# Side-chain recognition between a nanobody and a DUF3303 protein

The target is a bacterial DUF3303 domain-containing protein.

Target sequence: MLFLAIFSYSPEDRDDVIQRGMGTGTKHQGVEVKGEWFDISGHRVFRLFEADDEVHLAASVYAWTDLGIAEIIPVMETEKALKFLKRVGTK

Starting nanobody, numbered sequentially along the chain: QVQLQESGGGLVQAGGSLRLSCAASGRTISELNMGWFRQAPGKEREFVAAIIASAGMTNYADSVKGRFTISRDNAKNTVYLQMNSLKPEDTAVYYCAAGSSGIIGGGYEYWGQGTQVTVSS

Predicted structure:
Amino acid sequence: MLFLAIFSYSPEDRDDVIQRGMGTGTKHQGVEVKGEWFDISGHRVFRLFEADDEVHLAASVYAWTDLGIAEIIPVMETEKALKFLKRVGTK
Amino acid sequence: QVQLQESGGGLVQAGGSLRLSCAASGRTISELNMGWFRQAPGKEREFVAAIIASAGMTNYADSVKGRFTISRDNAKNTVYLQMNSLKPEDTAVYYCAAGSSGIIGGGYEYWGQGTQVTVSS
Repeated sequence: MLFLAIFSYSPEDRDDVIQRGMGTGTKHQGVEVKGEWFDISGHRVFRLFEADDEVHLAASVYAWTDLGIAEIIPVMETEKALKFLKRVGTK
Repeated sequence: QVQLQESGGGLVQAGGSLRLSCAASGRTISELNMGWFRQAPGKEREFVAAIIASAGMTNYADSVKGRFTISRDNAKNTVYLQMNSLKPEDTAVYYCAAGSSGIIGGGYEYWGQGTQVTVSS
């Protein structure tokens, strides 16, 4: 399942967020990151990723909950959403 | 797929210097976050140093700050770890690592086989 994470942190924590990221060892199992973007204002990180289940999702996010707030939004590609909407609309 | 090969390990006296190399293939290192980790016998693998992709920002473990320097040569697709003022406690297998998934929560997905560094007193 595809998710968008929005990770927000206080200005004084920015360097700690970056430093912890650079020192993270082995990639989390059951999670595949598709992209990561810094907010131009510098206080948020956007991450698009797939997770195999809720446990792998939680494990990948929990390590960061002491430095900021993560919003996790389930998303789908627009083409998939339109195909779903077309199917339910043809009843 | 990224492959990493470390070299330059060996035996060195305390106070000496050594330079490790990590040759990468499969992708250009300017697109990758590159790191060095080490593992002493009976201990967990620990972070040593990292350099972010094209940005070139570096970070070091407190235990090696001022003594170790991470660098890269994009033309040779190689990352280096210059280790100066070596101490017996630096004795470990040193691993090169590469990550492509970003800084936050991405981690390192590619690892070399390691090179032994032994610092004698």

Every structure and every effect on binding described here is a prediction, presumably reasonable but never measured.

## Design 1: S101E and I103N

Both swaps fall in the nanobody's CDR3 loop. S101 rests against target V33, while I103 touches target G21 and hydrogen-bonds through its backbone to target E36. The design is expected to be a weaker binder than the starting sequence, which remains the incumbent. It has no reliable predicted pose, so contacts cannot show which polar replacement is responsible.

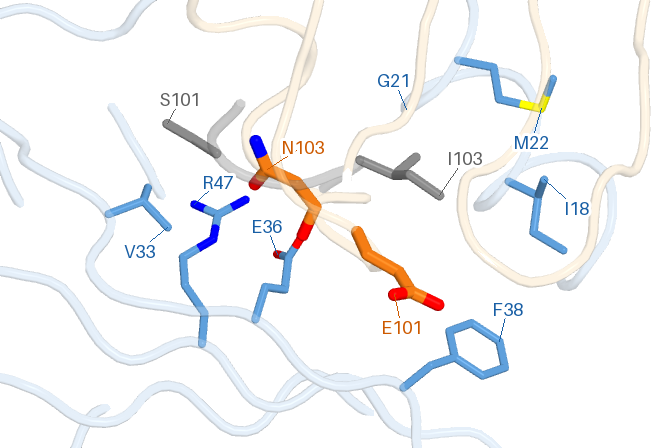
S101E and I103N near target G21, V33 and E36, with old side chains in gray, new ones in orange and target residues in blue. Throughout, dashed lines are the polar contacts of just the one model drawn; the text goes by what most predictions agree on, which may be fewer bonds.

## Design 2: G105E

G105, in CDR3, only grazes target H28, R47 and W64. With glutamate in its place, the nanobody is expected to be a weaker binder. No clear docking emerges, but this swap acts alone: the site may reject a charge, or the loop may miss glycine's flexibility.

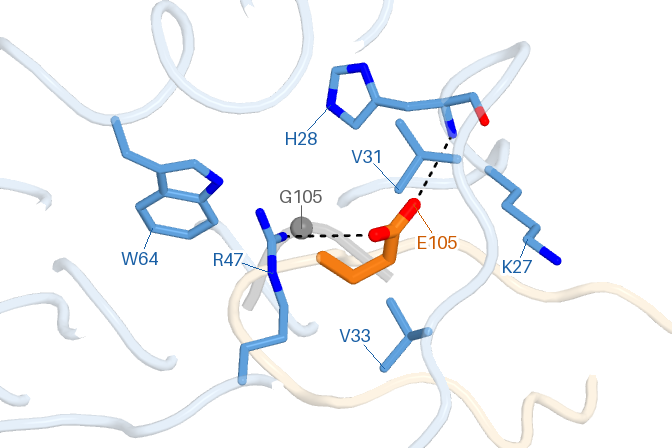
G105E beside target H28, R47 and W64.

## Design 3: M57Y, S101A and I103H

M57, in CDR2, lies against target M22, while S101 and I103 meet target V33 and G21, respectively. Replacing all three is predicted to give a weaker binder. The new complex is too uncertain to interpret, and the loss cannot be assigned to any one swap.

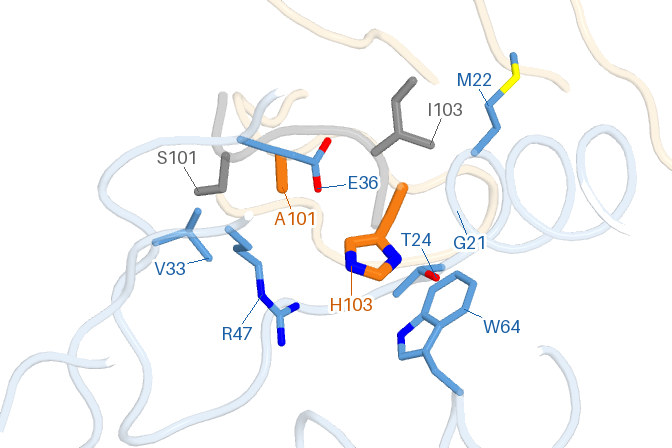
I103H and S101A laid onto the incumbent's pose, near target G21, V33 and E36.

## Design 4: G102R, G106N and Y108I

In CDR3, G102 brushes target E36, and G106 brushes target K27 and R47. Y108 covers target M22, T24 and G25, hydrogen-bonds to the M22 backbone, and pairs its own backbone with those of target G25 and K27. A weaker binder is expected. No trustworthy pose results, though losing tyrosine's ring and hydroxyl is a plausible cost.

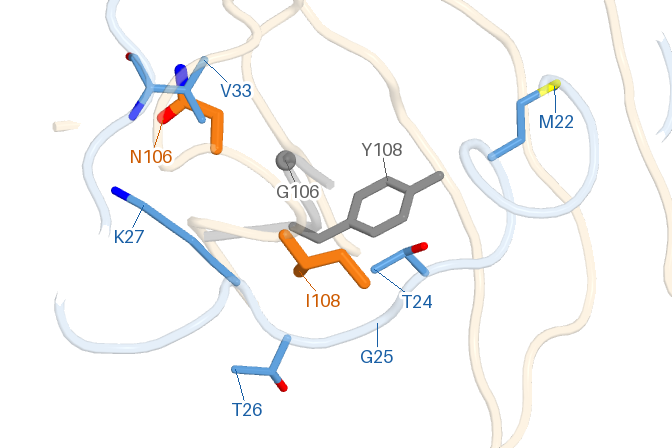
Y108I and G106N placed on the incumbent's pose, with target M22, T24, G25 and K27.

## Design 5: I51F, I103S and I104N

I51 of CDR2 scarcely reaches target M22, and I103 touches target G21. I104 nestles among target V17, E36, V45 and W64, its backbone hydrogen-bonded to target E36 and R47. This combination is expected to be a weaker binder. Its placement is unresolved, but asparagine seems a poor match for the largely nonpolar surroundings of I104.

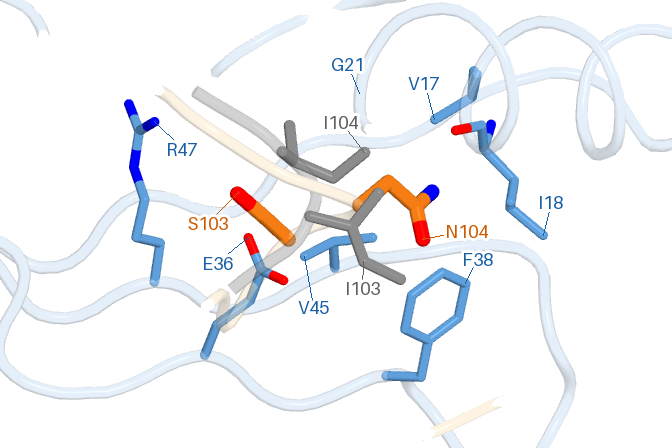
I104N and I103S overlaid on the incumbent's pose, among target V17, G21, E36 and V45.

## Design 6: N59Y and I103Y

Tyrosines replace N59, a CDR2 residue lying against target Q19 and M22, and I103, next to target G21 and E36. The prediction is a weaker binder. Either ring might crowd its neighbors or leave a hydroxyl without a partner, but there is no dependable structure to check this against.

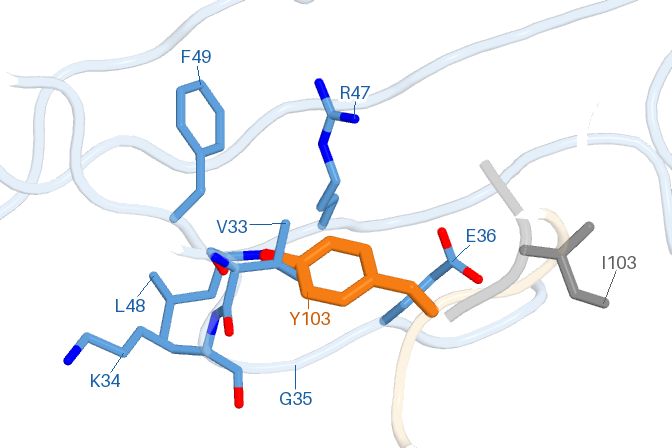
I103Y laid onto the incumbent's pose, beside target V33, K34, G35 and E36.

## Design 7: T58N and Y108S

T58 of CDR2 makes only glancing contact with target M22, whereas Y108 runs along target M22, T24 and G25. The pair of swaps is expected to yield a weaker binder. The model settles on no definite complex. Serine keeps a hydroxyl but is probably too short to reproduce either the packing or the side-chain hydrogen bond of tyrosine.

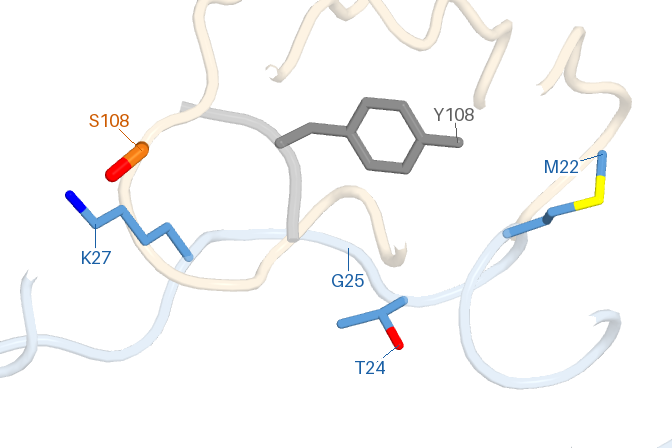
Y108S placed on the incumbent's pose, with target M22, T24, G25 and K27.

## Design 8: I51V, I104L and G105K

I51 skims target M22, I104 sits against target V17, E36, V45 and W64, and G105 lies near target R47. Here the nanobody is expected to be a weaker binder. Its orientation is uncertain. Lysine may be unwelcome beside the target's positively charged arginine, although the two conservative swaps could also contribute.

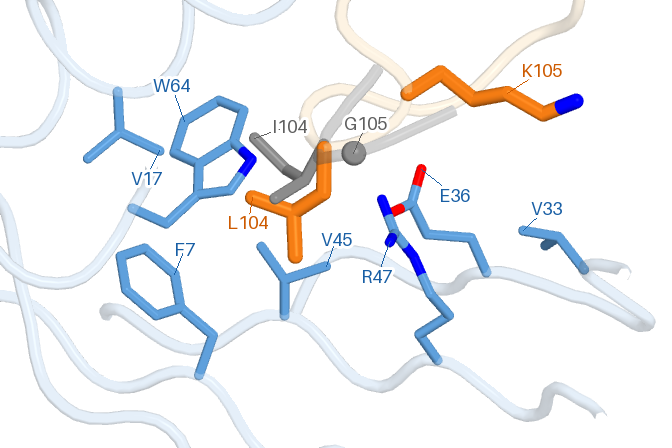
I104L and G105K among target V17, V45, R47 and W64.

## Design 9: N33L

The nanobody's N33, in CDR1, has no steady contact with the target. With leucine there, the design is expected to be a stronger binder, and it becomes the incumbent. L33 now packs against target M22, a side chain also contacted by CDR2 and by the nanobody's Y108. The gain belongs to this single swap, and it probably comes from enclosing the methionine more fully in nonpolar surface.

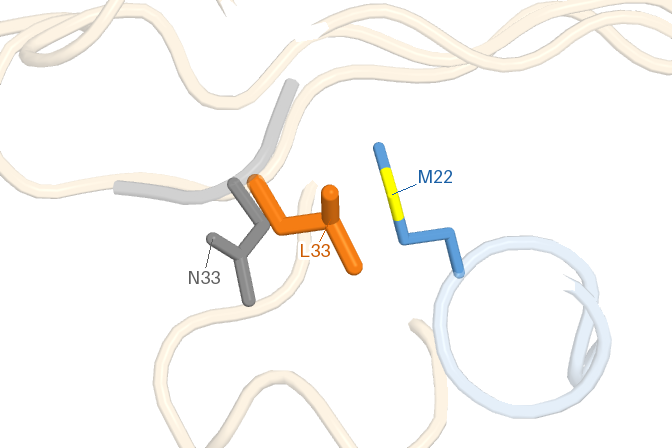
N33L next to target M22.

## Design 10: N59M, I103K and I104K

In the incumbent, N59 touches target Q19 and M22 and hydrogen-bonds to the Q19 backbone. I103 and I104 both bond through their backbones to target E36, and I104 also lies against target F38, V45 and W64. A much weaker binder is expected. No credible pose is found. Likely costs include placing a charge among hydrophobic side chains and giving up the asparagine's hydrogen bond.

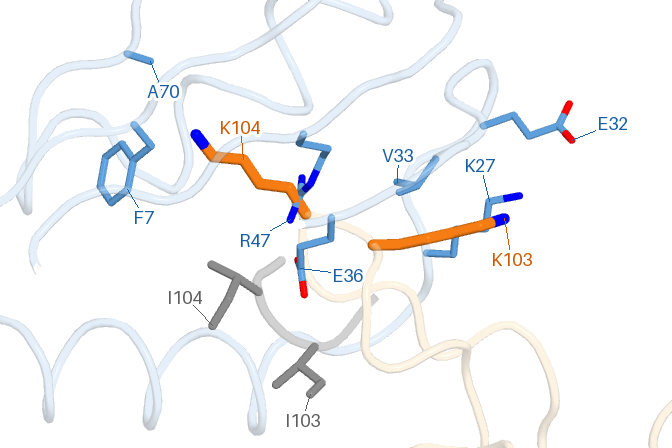
I104K and I103K overlaid on the incumbent's pose, near target V33, E36 and R47.

## Design 11: A53V, M57Y and G106S

In CDR2, A53 makes no lasting contact, and M57 now only brushes target I18 and M22. G106 grazes target K27 and R47. Together the swaps are expected to make a stronger binder, and all three are carried forward.

Y57 packs against target I18 and M22, S106 meets target V33, and V53 still has no steady partner. The backbone of framework Y60 gains a hydrogen bond to target Q19. CDR3 also rearranges: I103 trades its bond to target E36 for packing against target V33 and G35, S101 leaves that valine, and Y108 loses its bond to target K27. Broader coverage of the target helix by tyrosine may help, but M57Y also appears in design 3, so any benefit depends on the residues around it.

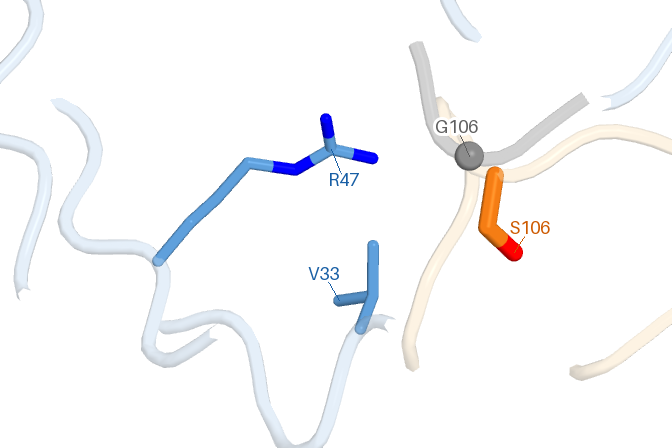
G106S with target V33 and R47.

## Design 12: G105R and G107N

Both CDR3 glycines make only light contact, G105 with target G21, T24, E36 and R47, and G107 with target T24, G25 and K27. The variant is expected to be a far weaker binder than the incumbent. It cannot be placed with confidence. Repulsion from target R47 and crowding at the target's loop are both possible causes.

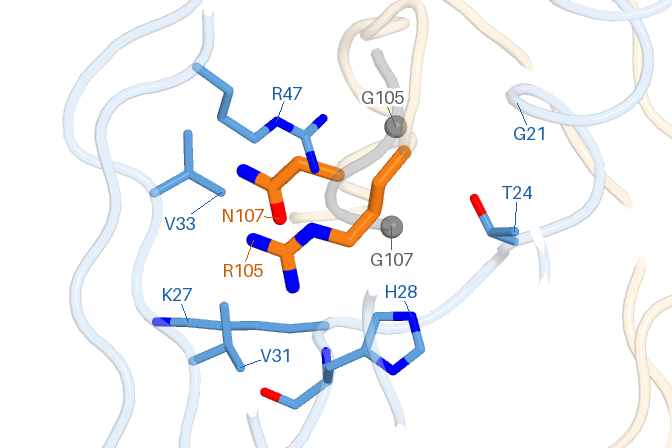
G105R and G107N near target G21, T24, K27 and R47.

## Design 13: Y57E, I104L and G105R

Y57 covers target I18 and M22. I104 now lies against target I18, G21, M22 and F38, while G105 sits lightly by target E36 and R47. These swaps are predicted to produce a much weaker binder.

E57 hardly reaches target M22. L104 shifts to target F7, E36, V45 and W64, and R105 gains no firm contact despite its length. Nanobody N59 and I103 recover their earlier hydrogen bonds, but Y60 loses its own, and I103 leaves target V33 and G35 for I18. The likely problem is that aromatic packing is surrendered while two new charges find no good partners.

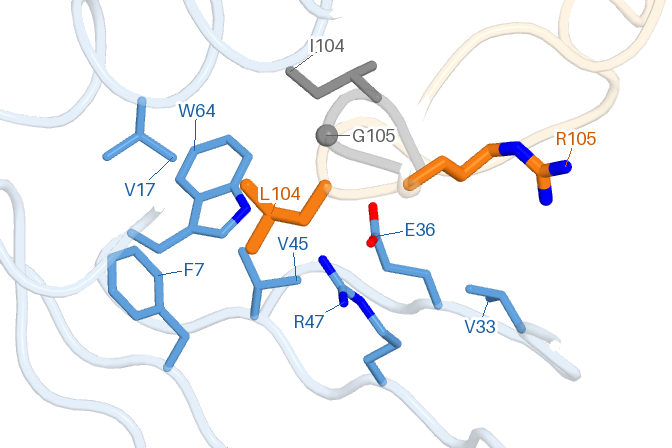
I104L and G105R, with the incumbent laid onto the new pose, among target F7, E36, V45, R47 and W64.

## Design 14: I52V, G102R and G105F

I52 of CDR2 presses against target M22. G102 just reaches target E36, and G105 skims target G21, T24, E36 and R47. The result is expected to be a stronger binder and takes over as the incumbent.

V52 keeps the methionine contact, and R102 still only brushes target E36. F105, however, settles among target V17, I18, G21, E36, F38, V45 and W64, and its backbone bonds to E36. S106 exchanges its contact with target V33 for a hydrogen bond to target R47, and Y108 regains its bond to target K27, while I103 and I104 lose some packing. Filling a mostly hydrophobic pocket with an uncharged ring is the likeliest source of the gain. That reading fits the poor showing of glutamate, lysine and arginine here, although F105 is not tested alone.

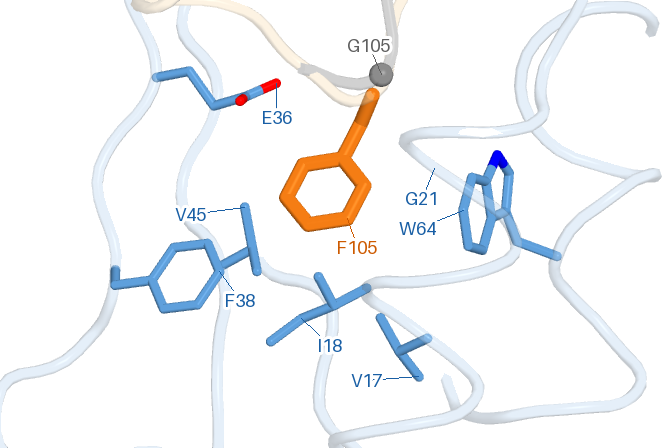
G105F among target V17, I18, G21, E36, F38, V45 and W64.

## Design 15: F105D, S106F and G107W

F105 occupies the pocket lined by target F38, V45 and W64, S106 hydrogen-bonds to target R47, and G107 grazes the target loop from T24 to K27. A far weaker binder is expected. No convincing complex is predicted. Plausibly, aspartate cannot fill the pocket, phenylalanine cannot supply serine's hydrogen bond, and tryptophan lacks room, but these effects cannot be separated.

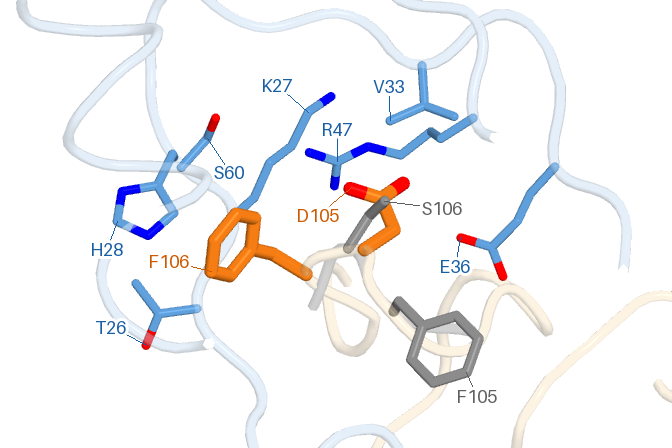
F105D and S106F near target K27, V33, E36 and R47.

## Design 16: S100D and I103F

S100 of CDR3 has no regular target partner, and I103 rests on target V33 and E36. With both replaced, the nanobody is expected to be a stronger binder, and the swaps are kept.

D100 likewise makes no steady contact. F103 stretches along target V33, K34, G35 and E36, and F105 adds contact with target R47. A flat ring probably suits this strand, where glycine leaves the backbone accessible, though an indirect effect of D100 is possible. The similar tyrosine in design 6 fares differently, perhaps because of its hydroxyl, its companion swap or the earlier CDR3 sequence.

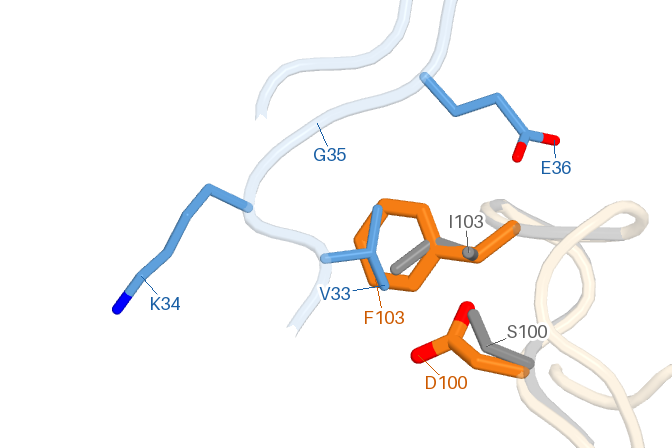
I103F and S100D with target V33, K34, G35 and E36.

## Design 17: G107N and Y108I

G107 lightly touches the target loop from T24 to K27. Y108 lies over target M22, T24 and G25 and hydrogen-bonds to the target backbone at M22, G25 and K27. The design is expected to be a much weaker binder, so the incumbent stands.

I108 retains only the packing and backbone bond at target G25, and N107 makes little contact. S106 picks up target G21 and T24, but the nanobody's F37, R45 and A50 lose their contacts with target T24, T26 and M22, respectively. Tyrosine seems to brace this whole region, consistent with designs 4 and 7, although it is never swapped alone.

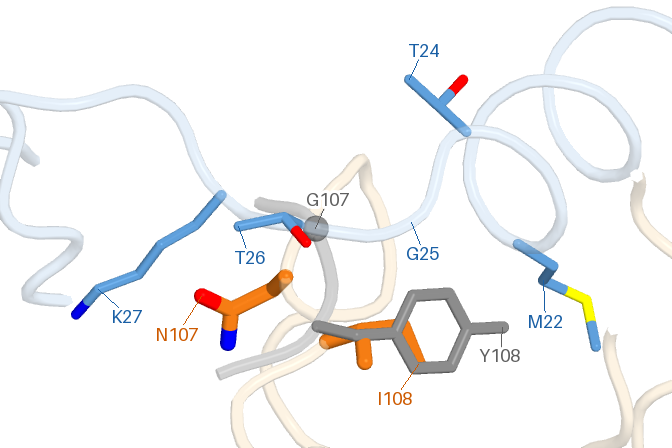
Y108I and G107N beside target M22, T24, G25, T26 and K27.

## The resulting nanobody

Design 16 is the best overall, carrying N33L, I52V, A53V, M57Y, S100D, G102R, I103F, G105F and G106S. It is expected to be a far stronger binder than the starting nanobody, and its interface is predicted with confidence.

Final sequence: QVQLQESGGGLVQAGGSLRLSCAASGRTISELLMGWFRQAPGKEREFVAAIVVSAGYTNYADSVKGRFTISRDNAKNTVYLQMNSLKPEDTAVYYCAAGDSRFIFSGYEYWGQGTQVTVSS

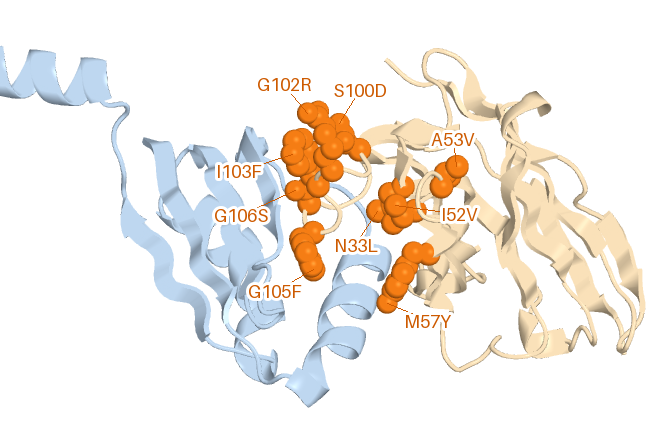
The whole final complex, with the target in pale blue, the nanobody in pale orange and the side chains that differ from the start as orange spheres.

## What this target wants from a binder

The predictions favor a largely nonpolar collar around target M22, formed by the nanobody's L33, A50, V52, Y57 and Y108, with N59 and the Y60 backbone engaging target Q19. Only the benefit of L33 is isolated; the other gains come from combined swaps.

In CDR3, they favor aromatic rings at three positions: phenylalanine at 105 for the pocket of target V17, F38, V45 and W64, phenylalanine at 103 for the target strand from V33 to E36, and tyrosine at 108 for the target loop around G25. Between them, hydrophobic I104 meets target F38, the backbones of 104 and 105 bond to target E36, and the small, polar S106 bonds to target R47. Framework F37, R45, F47 and W111 support the target stretch from G23 to T26.

The predictions disfavor designs that put a charge at nanobody position 105, place polar or charged side chains at 103, replace I104 or Y108, or enlarge G107. New charges appear tolerable at 100 and 102, where contact with the target is slight or absent.